Design review of a minibinder against UPF0235 protein KDK44_02920

The starting design was an 85-residue minibinder set against UPF0235 protein KDK44_02920 from a Chlamydiia bacterium.

Target sequence: MLRQQAASKKIFGQKYPSFRSTIVIIQVKVIASARENRVVGFDNEVLKVKCTAIAEKGKANAAVIALLADYYGVSKSAITIVRGATSSFKTVNVATTMSL

Starting binder sequence: EENPSYIKIPINVPIDENGKEPMRYRVLTPNDEGFSREELVDEVYSLLHRIITHQLKKLGKSEEEIEKIMEKVRKQITEQVEEAQ

Co-folded model of the target and the binder:
């Protein structure tokens, strides 16, 4: 349920960028068993991403971060997976703060 | 009624992509007392401008088309910031 932006917002992720950063929230669906790592495009409100390495948690997430960084033209440090690290359906933040 | 952490700003990019859904973004921006409305709009616009123009260029949009789309995006941001406050 993605409609929990109600009045009392509790951001549980400790990994959010600076507290004064603006964040774009993106829903991502990782398509397993792909031949290559590639951003497919939006379908409805969900960005579809193909990934070759879905079996290992850290490796799949790193590939997703790298793909999204290139796709959006931002540094990898601007991208954080805040939900669904072990799931094909992930919630990803892109922050405005420029990490140098 | 007080939410000092973040406000959510839904943005729909009003484009008709070649058989694809319009681009949709959800933006969380700080609700700090140190920011004016114009500063909030500018910060949200700066991030979305970078992201959306990058995508529009990949879709083959001209600089002129991108500029028109981003004008509409800025209007949406302004309306959403005002509505959220």
């Amino acid at each position: 349920m993605l409609r929990q932006q109600a009045a009392s917002k509790k951001i549980f992720g400790q990994k959010y960028p600076s507290f004064r950063s603006t964040i774009v929230i993106i829903q991502v669906k990782v398509i397993a068993s792909a031949r290559e790592n590639r951003v497919v495009g939006f379908d409805n409100e969900v960005l579809k991403v193909k990934c070759t390495a879905i079996a290992e948690k850290g490796k799949a997430n790193a590939a997703v971060i790298a793909l999204l960084a290139d796709y959006y033209g931002v540094s990898k440090s601007a991208i954080t997976i805040v939900r669904g690290a072990t799931s094909s359906f992930k919630t990803v933040n892109v922050a405005t703060t420029m990490s140098l | 009624e007080e939410n000092p952490s973040y406000i959510k700003i839904p943005i729909n990019v009003p484009i008709d992509e070649n058989g694809k859904e319009p681009m949709r973004y959800r933006v969380l921006t700080p609700n700090d007392e140190g920011f004016s409305r114009e500063e909030l709009v500018d910060e949200v616009y700066s991030l979305l401008h970078r992201i959306i123009t990058h995508q529009l260029k990949k879709l083959g949009k001209s600089e002129e088309e991108i500029e028109k789309i981003m004008e509409k995006v800025r209007k949406q941001i302004t309306e959403q910031v005002e509505e959220a406050q």

The binder's second strand paired with a target strand, through backbone hydrogen bonds from R26 to target I25 and from L28 to target I23. R24 and R26 formed salt bridges with target E45. The binder's first helix lay alongside, with L47 against target T22, I23, V24 and T96, I51 against target Y72 and V94, and H54 and Q55 at the end of the target helix carrying D70, Y71 and Y72.

All structures and shifts in binding described here were computed, and none was measured. Each mutant was made from the running best and compared with it. Residues belong to the binder unless assigned to the target.

Mutant 1 was K20N+L47I. K20, in a loop, had no steady target contact, while L47 in the first helix touched target T22, I23, V24 and T96. For binding to the target, the pair was predicted to be neutral, and it was not kept. N20 stayed free and I47 reached only target T22, but the pose shifted and L48 met target V24, perhaps making up for the lost packing.

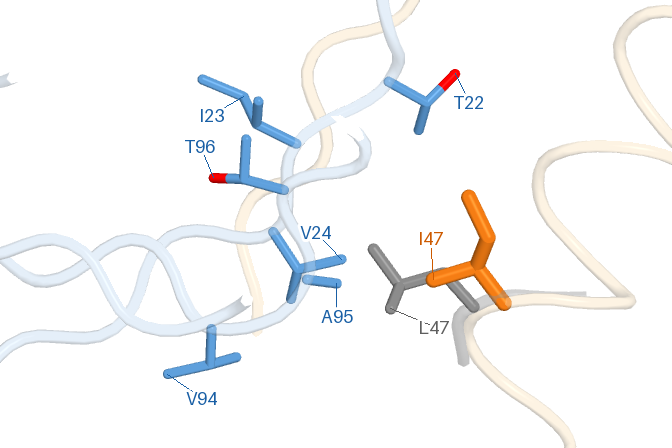
L47I is shown near target T22, I23, V24 and T96, with the old side chain gray, the new one orange and target residues blue. Here and below, any dashes link polar atoms that lie close in one sampled model; the discussion ignores those that don't recur across predictions.

Mutant 2 was E43N, at a first-helix position that packed against target T22. Carrying this change, the binder was expected to attach far more firmly, and it became the running best. N43 only grazed target T22, the pose shifted, and R24 and Y25 lost their packing on target E45 and V24. These contacts did not explain the gain, though a shorter, uncharged side chain may have let the helix settle more comfortably.

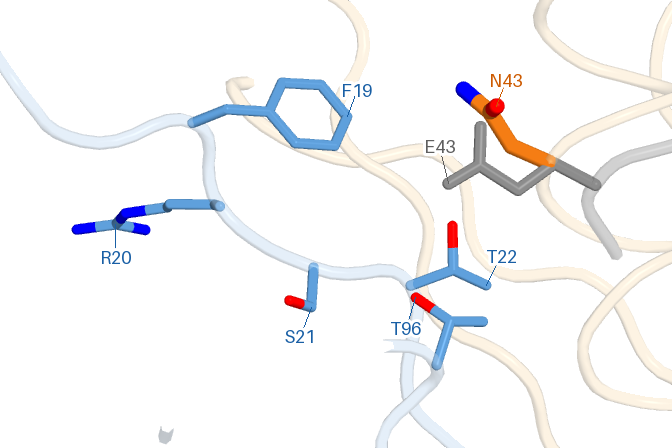
E43N is shown with target F19, R20, S21, T22 and T96.

Mutant 3 was R50Y. R50, in the first helix, hydrogen-bonded to the backbone of target G73 and lay against target V74. The change left the predicted hold far looser and was dropped. Y50 kept those contacts and added target M98, while R24 and Y25 regained their packing. However, E21 came close to the like-charged target D43. That repulsion, or the loss of arginine's charge and flexibility, may have outweighed the added packing.

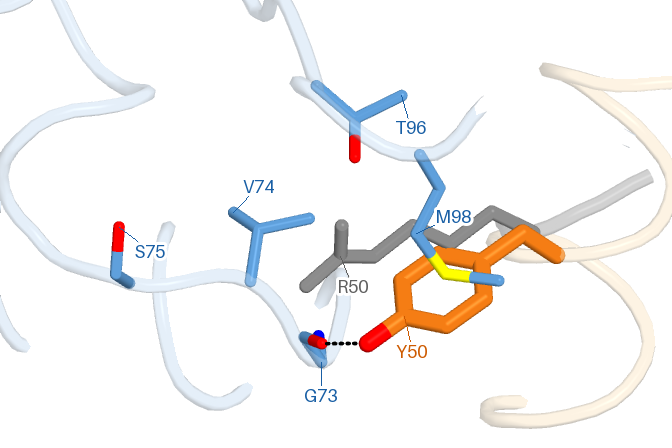
R50Y is shown with target G73, V74, S75, T96 and M98.

Mutant 4 was S5G, in the loop before the first strand, where serine had no steady target contact. In the prediction it was a comparable hit to the running best, which stayed in place. G5 made a backbone hydrogen bond to target R20, Y6 packed on the same arginine, and R24 met target E45. Glycine's flexibility may have allowed the closer approach at a cost in loop order.

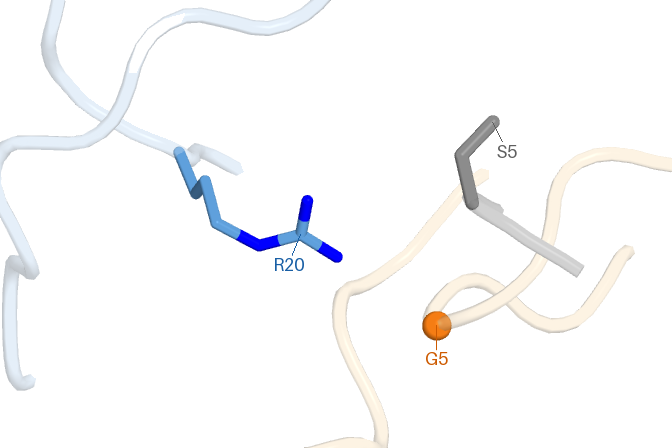
S5G is shown beside target R20.

Mutant 5 was L28S. In the second strand, L28 paired its backbone with target I23 and packed against target I23 and I25. The change was computed to be detrimental to binding and was discarded. S28 kept the same partners, and R24 gained packing on target E45. A small polar side chain probably covered the two isoleucines less well than leucine had.

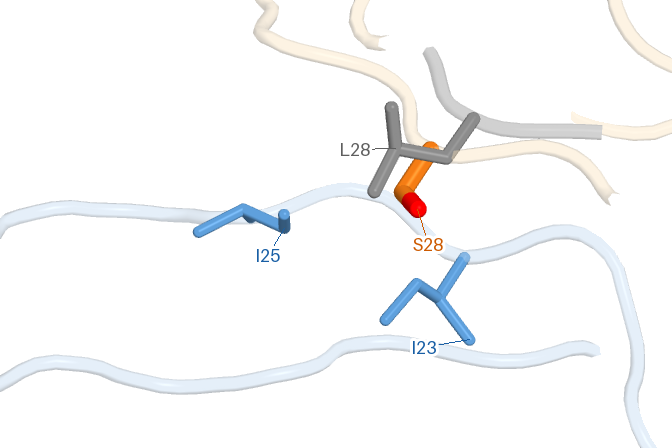
L28S is shown with target I23 and I25.

Mutant 6 was M23R, at a second-strand position with no steady target contact. With it, the binder was predicted to attach more firmly, and it became the running best. R23 packed against target F42. Arginine can lie favorably along an aromatic ring, and its positive charge may also have suited nearby target E45.

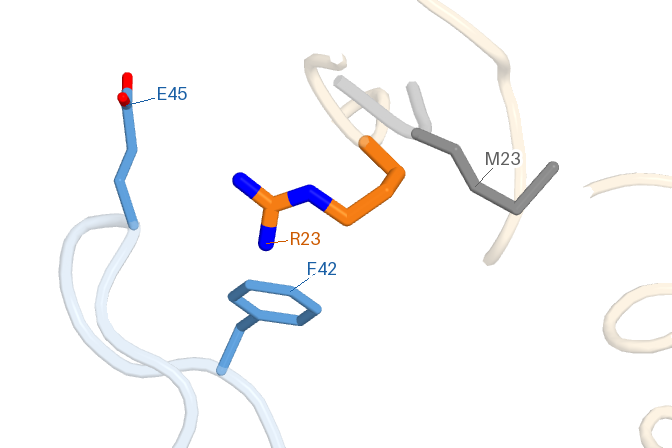
M23R is shown with target F42 and E45.

Mutant 7 was H54K. H54, in the first helix, hydrogen-bonded to the backbone of target D70 and packed on target Y72 and G73. The modelled hold on the target became far looser, so the change was not kept. K54 touched only target G73. A flexible, charged chain was probably a poor substitute for a flat ring against the end of the target helix.

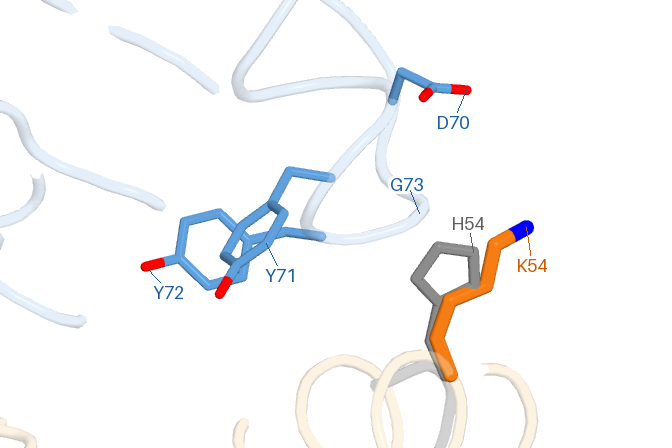
H54K is shown with target D70, Y71, Y72 and G73.

Mutant 8 was S5G+K75A. Loop residue S5 now brushed target R20, while K75 in the second helix had no steady target contact. This binder was a stronger predicted hit and became the running best. G5 still only brushed target R20 and A75 stayed free, but P4 gained a backbone hydrogen bond to that arginine. Glycine may have freed the loop, and alanine may have steadied the helix. S5G alone had been neutral, but before M23R was added, so neither change could take the credit.

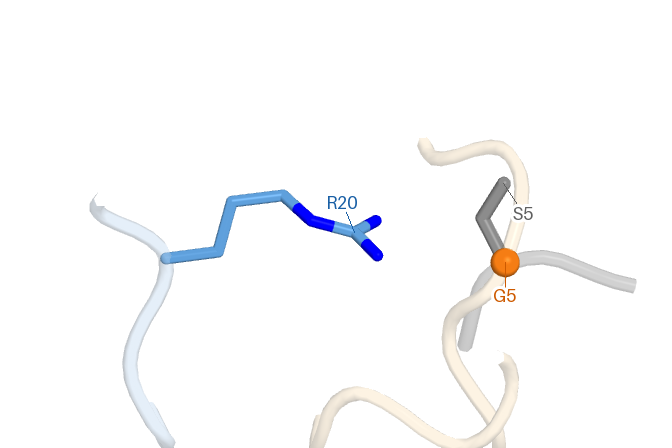
S5G is shown beside target R20, with the old binder laid onto the new pose.

Mutant 9 was D32E, at a loop aspartate that formed a salt bridge with target R20. Its predicted effect on binding was detrimental, and it was set aside. E32 hardly reached the arginine. The charge was the same, so the extra methylene probably placed the carboxylate less favorably.

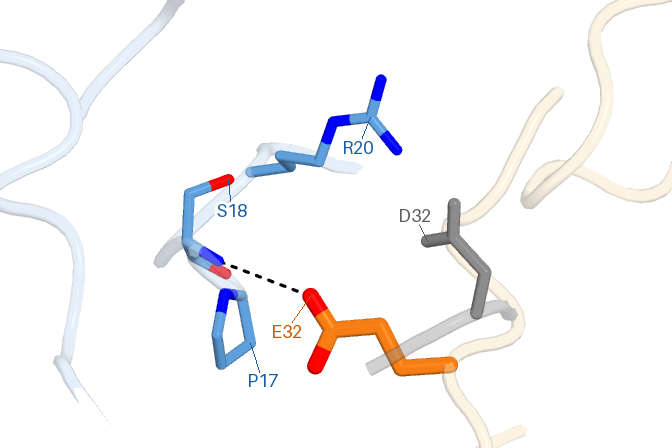
D32E is shown with target P17, S18 and R20.

Mutant 10 was R26Y+D32E. R26 in the second strand paired its backbone with target I25, and D32 bridged to target R20. Carrying both changes, the binder was expected to attach far less firmly, and the running best stood. Y26 kept the backbone bond, and this time E32 kept the salt bridge. The loss exceeded that of D32E alone, suggesting a further cost from R26Y, possibly through removing positive charge near target E45.

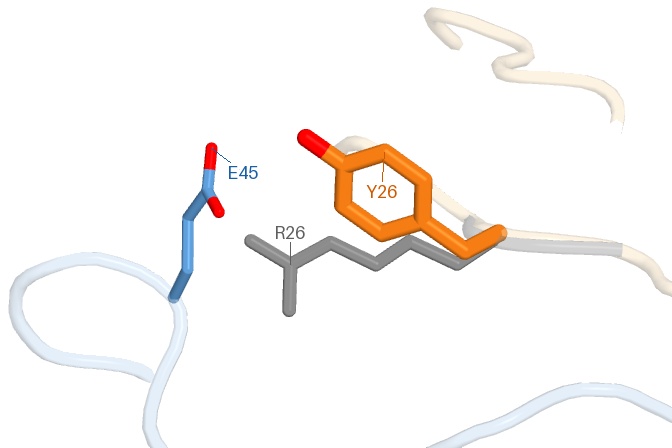
R26Y is shown near target E45, with the old binder laid onto the new pose.

Mutant 11 was K72M, at a second-helix position with no steady target contact. It left the predicted hold about as it was and was not adopted. M72 also stayed clear of the target, which probably explained the tolerance. H54 lost a hydrogen bond to the backbone of target G73 without evident cost.

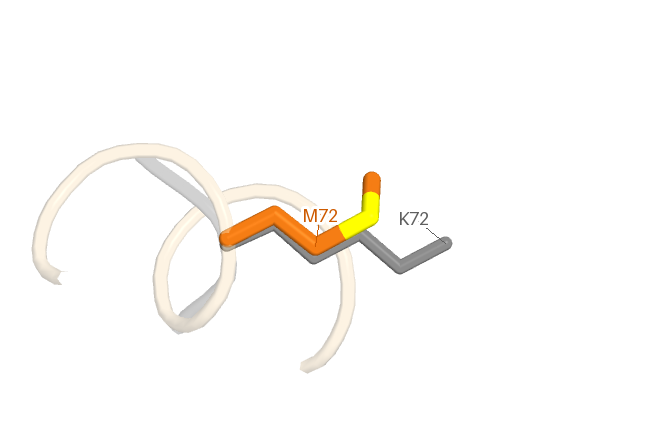
K72M is shown with no target residue close enough to be drawn.

Mutant 12 was V44Q, at a first-helix valine that only grazed target T22. It was computed to be a far weaker hit and was dropped. Q44 packed on target T22 and the pose shifted. T29 lost its hydrogen bond and packing with that threonine, and R50 lost its bond to target G73. Y6 gained contacts with target S21 and I23, and L47 with target V94. The longer polar side chain probably crowded the threonine and displaced better interactions.

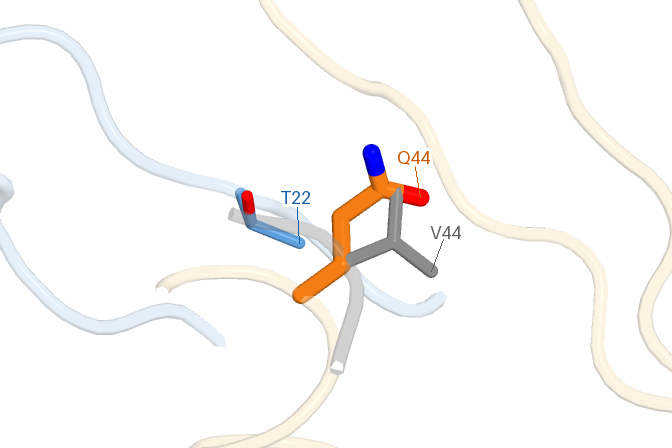
V44Q is shown beside target T22.

Mutant 13 was R26L, replacing the second-strand arginine whose backbone paired with target I25. The change was predicted to be severely detrimental and was discarded. The mutant could not be placed on the target with confidence, so its contacts were unknown. Leucine, like tyrosine, lacked a positive charge, which suggested that the arginine side chain mattered near target E45 even without a steady salt bridge.

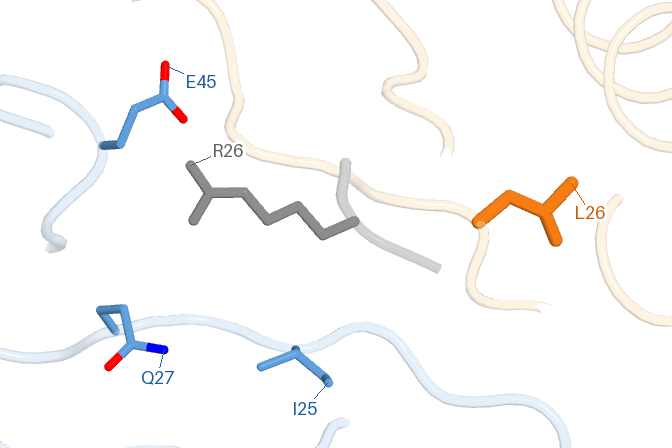
R26L is shown with target I25, Q27 and E45, the mutant laid onto the earlier design's pose.

Mutant 14 was D32E+V81I. D32 bridged from its loop to target R20, and V81 in the second helix had no steady target contact. With this pair, the binder was predicted to attach less firmly, and neither change was kept. The pose shifted, E32 packed on target F19 instead, and P4 lost its bond to target R20. I81 stayed free. The result resembled D32E alone, making glutamate the likelier cause.

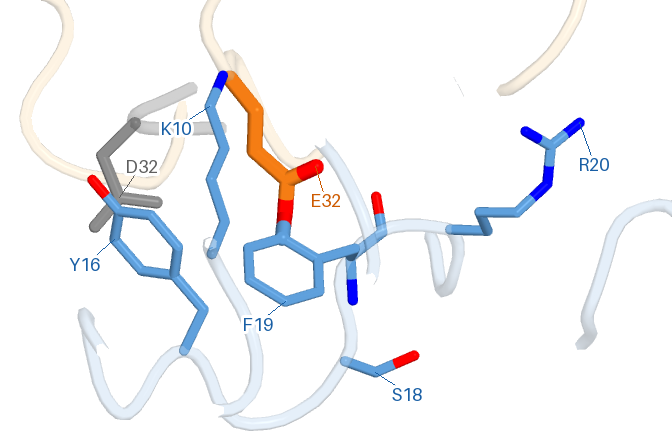
D32E is shown with target K10, Y16, S18, F19 and R20.

Mutant 15 was R23H. In the second strand, R23 packed on target F42 and by now also formed a salt bridge with target E45. The change left the modelled hold looser, so arginine stayed. H23 kept the ring contact and Y25 gained packing on target V24, but the salt bridge was gone. Histidine, shorter and mostly uncharged, probably could not serve both target residues at once.

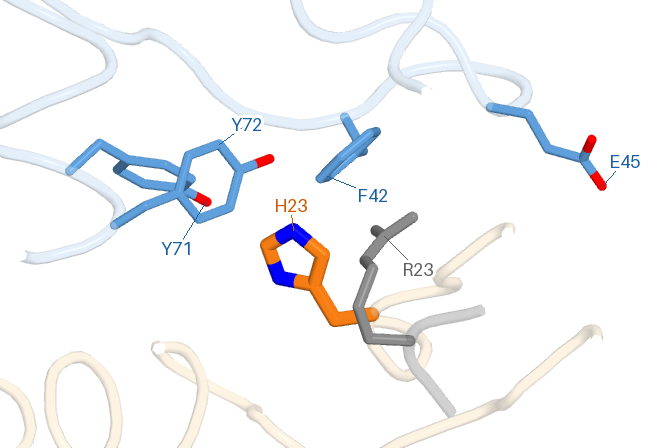
R23H is shown with target F42, E45, Y71 and Y72.

Mutant 16 was N3L+K68R, in the opening loop and the second helix, where neither old residue had a steady target contact. It was a comparable predicted hit and was not adopted. L3 brushed target I23 and R68 stayed free, while E1 bridged to target R83 and Y6 hydrogen-bonded to the backbone of target S21. Contacts near a flexible chain end may have been too fleeting to add much.

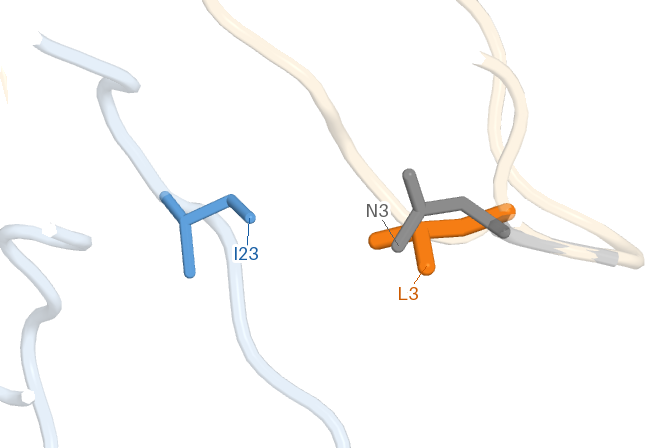
N3L is shown beside target I23.

Mutant 17 was H54F. The first-helix histidine hydrogen-bonded to the backbones of target D70 and G73 and packed on target Y72 and G73. For binding, the change was computed to be neutral, and histidine was retained. F54 gave up the hydrogen bonds but packed on target Y71, Y72 and G73. Set beside H54K, this suggested that a ring mattered here, and that broader packing could stand in for the hydrogen bonds.

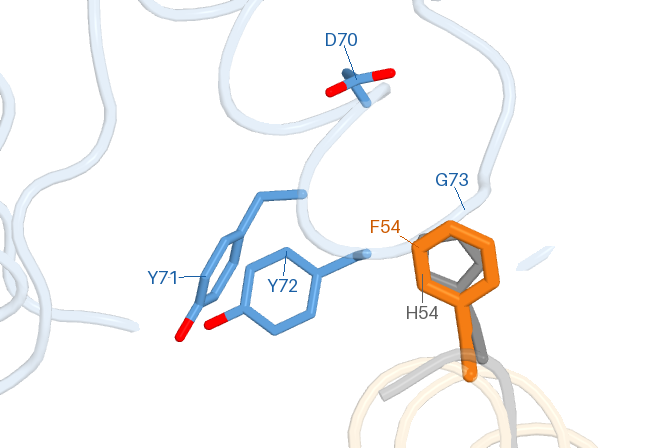
H54F is shown with target D70, Y71, Y72 and G73.

The best design overall was mutant 8, carrying S5G+M23R+E43N+K75A. It was predicted to bind far better than the start, with a confidently modelled interface.

Final binder sequence: EENPGYIKIPINVPIDENGKEPRRYRVLTPNDEGFSREELVDNVYSLLHRIITHQLKKLGKSEEEIEKIMEKVRAQITEQVEEAQ

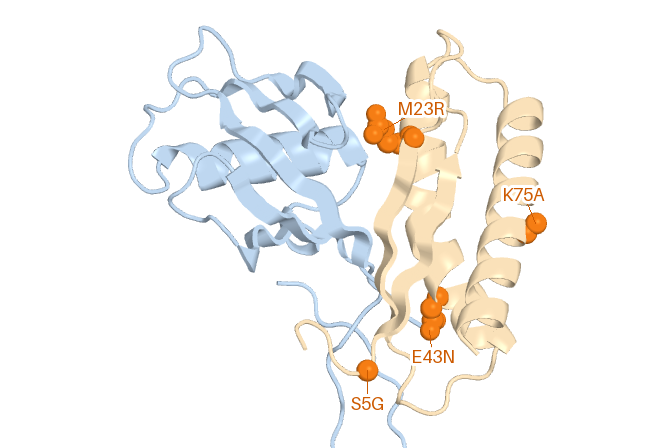
The whole final complex is shown with the target pale blue, the binder pale orange and the side chains that differ from the start as orange spheres.

The predictions favored a binder that paired a strand with target I23 and I25 and covered them with a hydrophobic side chain such as L28. Near target F42 and E45 they favored arginine at binder positions 23 and 26. Around target R20 they preferred aspartate to glutamate at position 32, with E33 and the P4 backbone also engaging that arginine in the final model.

Along the binder's first helix, the predictions favored compact, uncharged N43 and V44 beside target T22, leaving room for T29 to hydrogen-bond to it. L47 and I51 supplied the hydrophobic packing around target V24 and Y72, although isoleucine at 47 was tolerated in a paired change. Near target D70 to V74, the preference was for arginine at 50 and a ring, histidine or phenylalanine, at 54. The choices to avoid were longer polar side chains at 43 and 44, serine at 28, uncharged residues at 23 or 26, tyrosine at 50 and lysine at 54. Added contacts alone were a poor guide to predicted binding.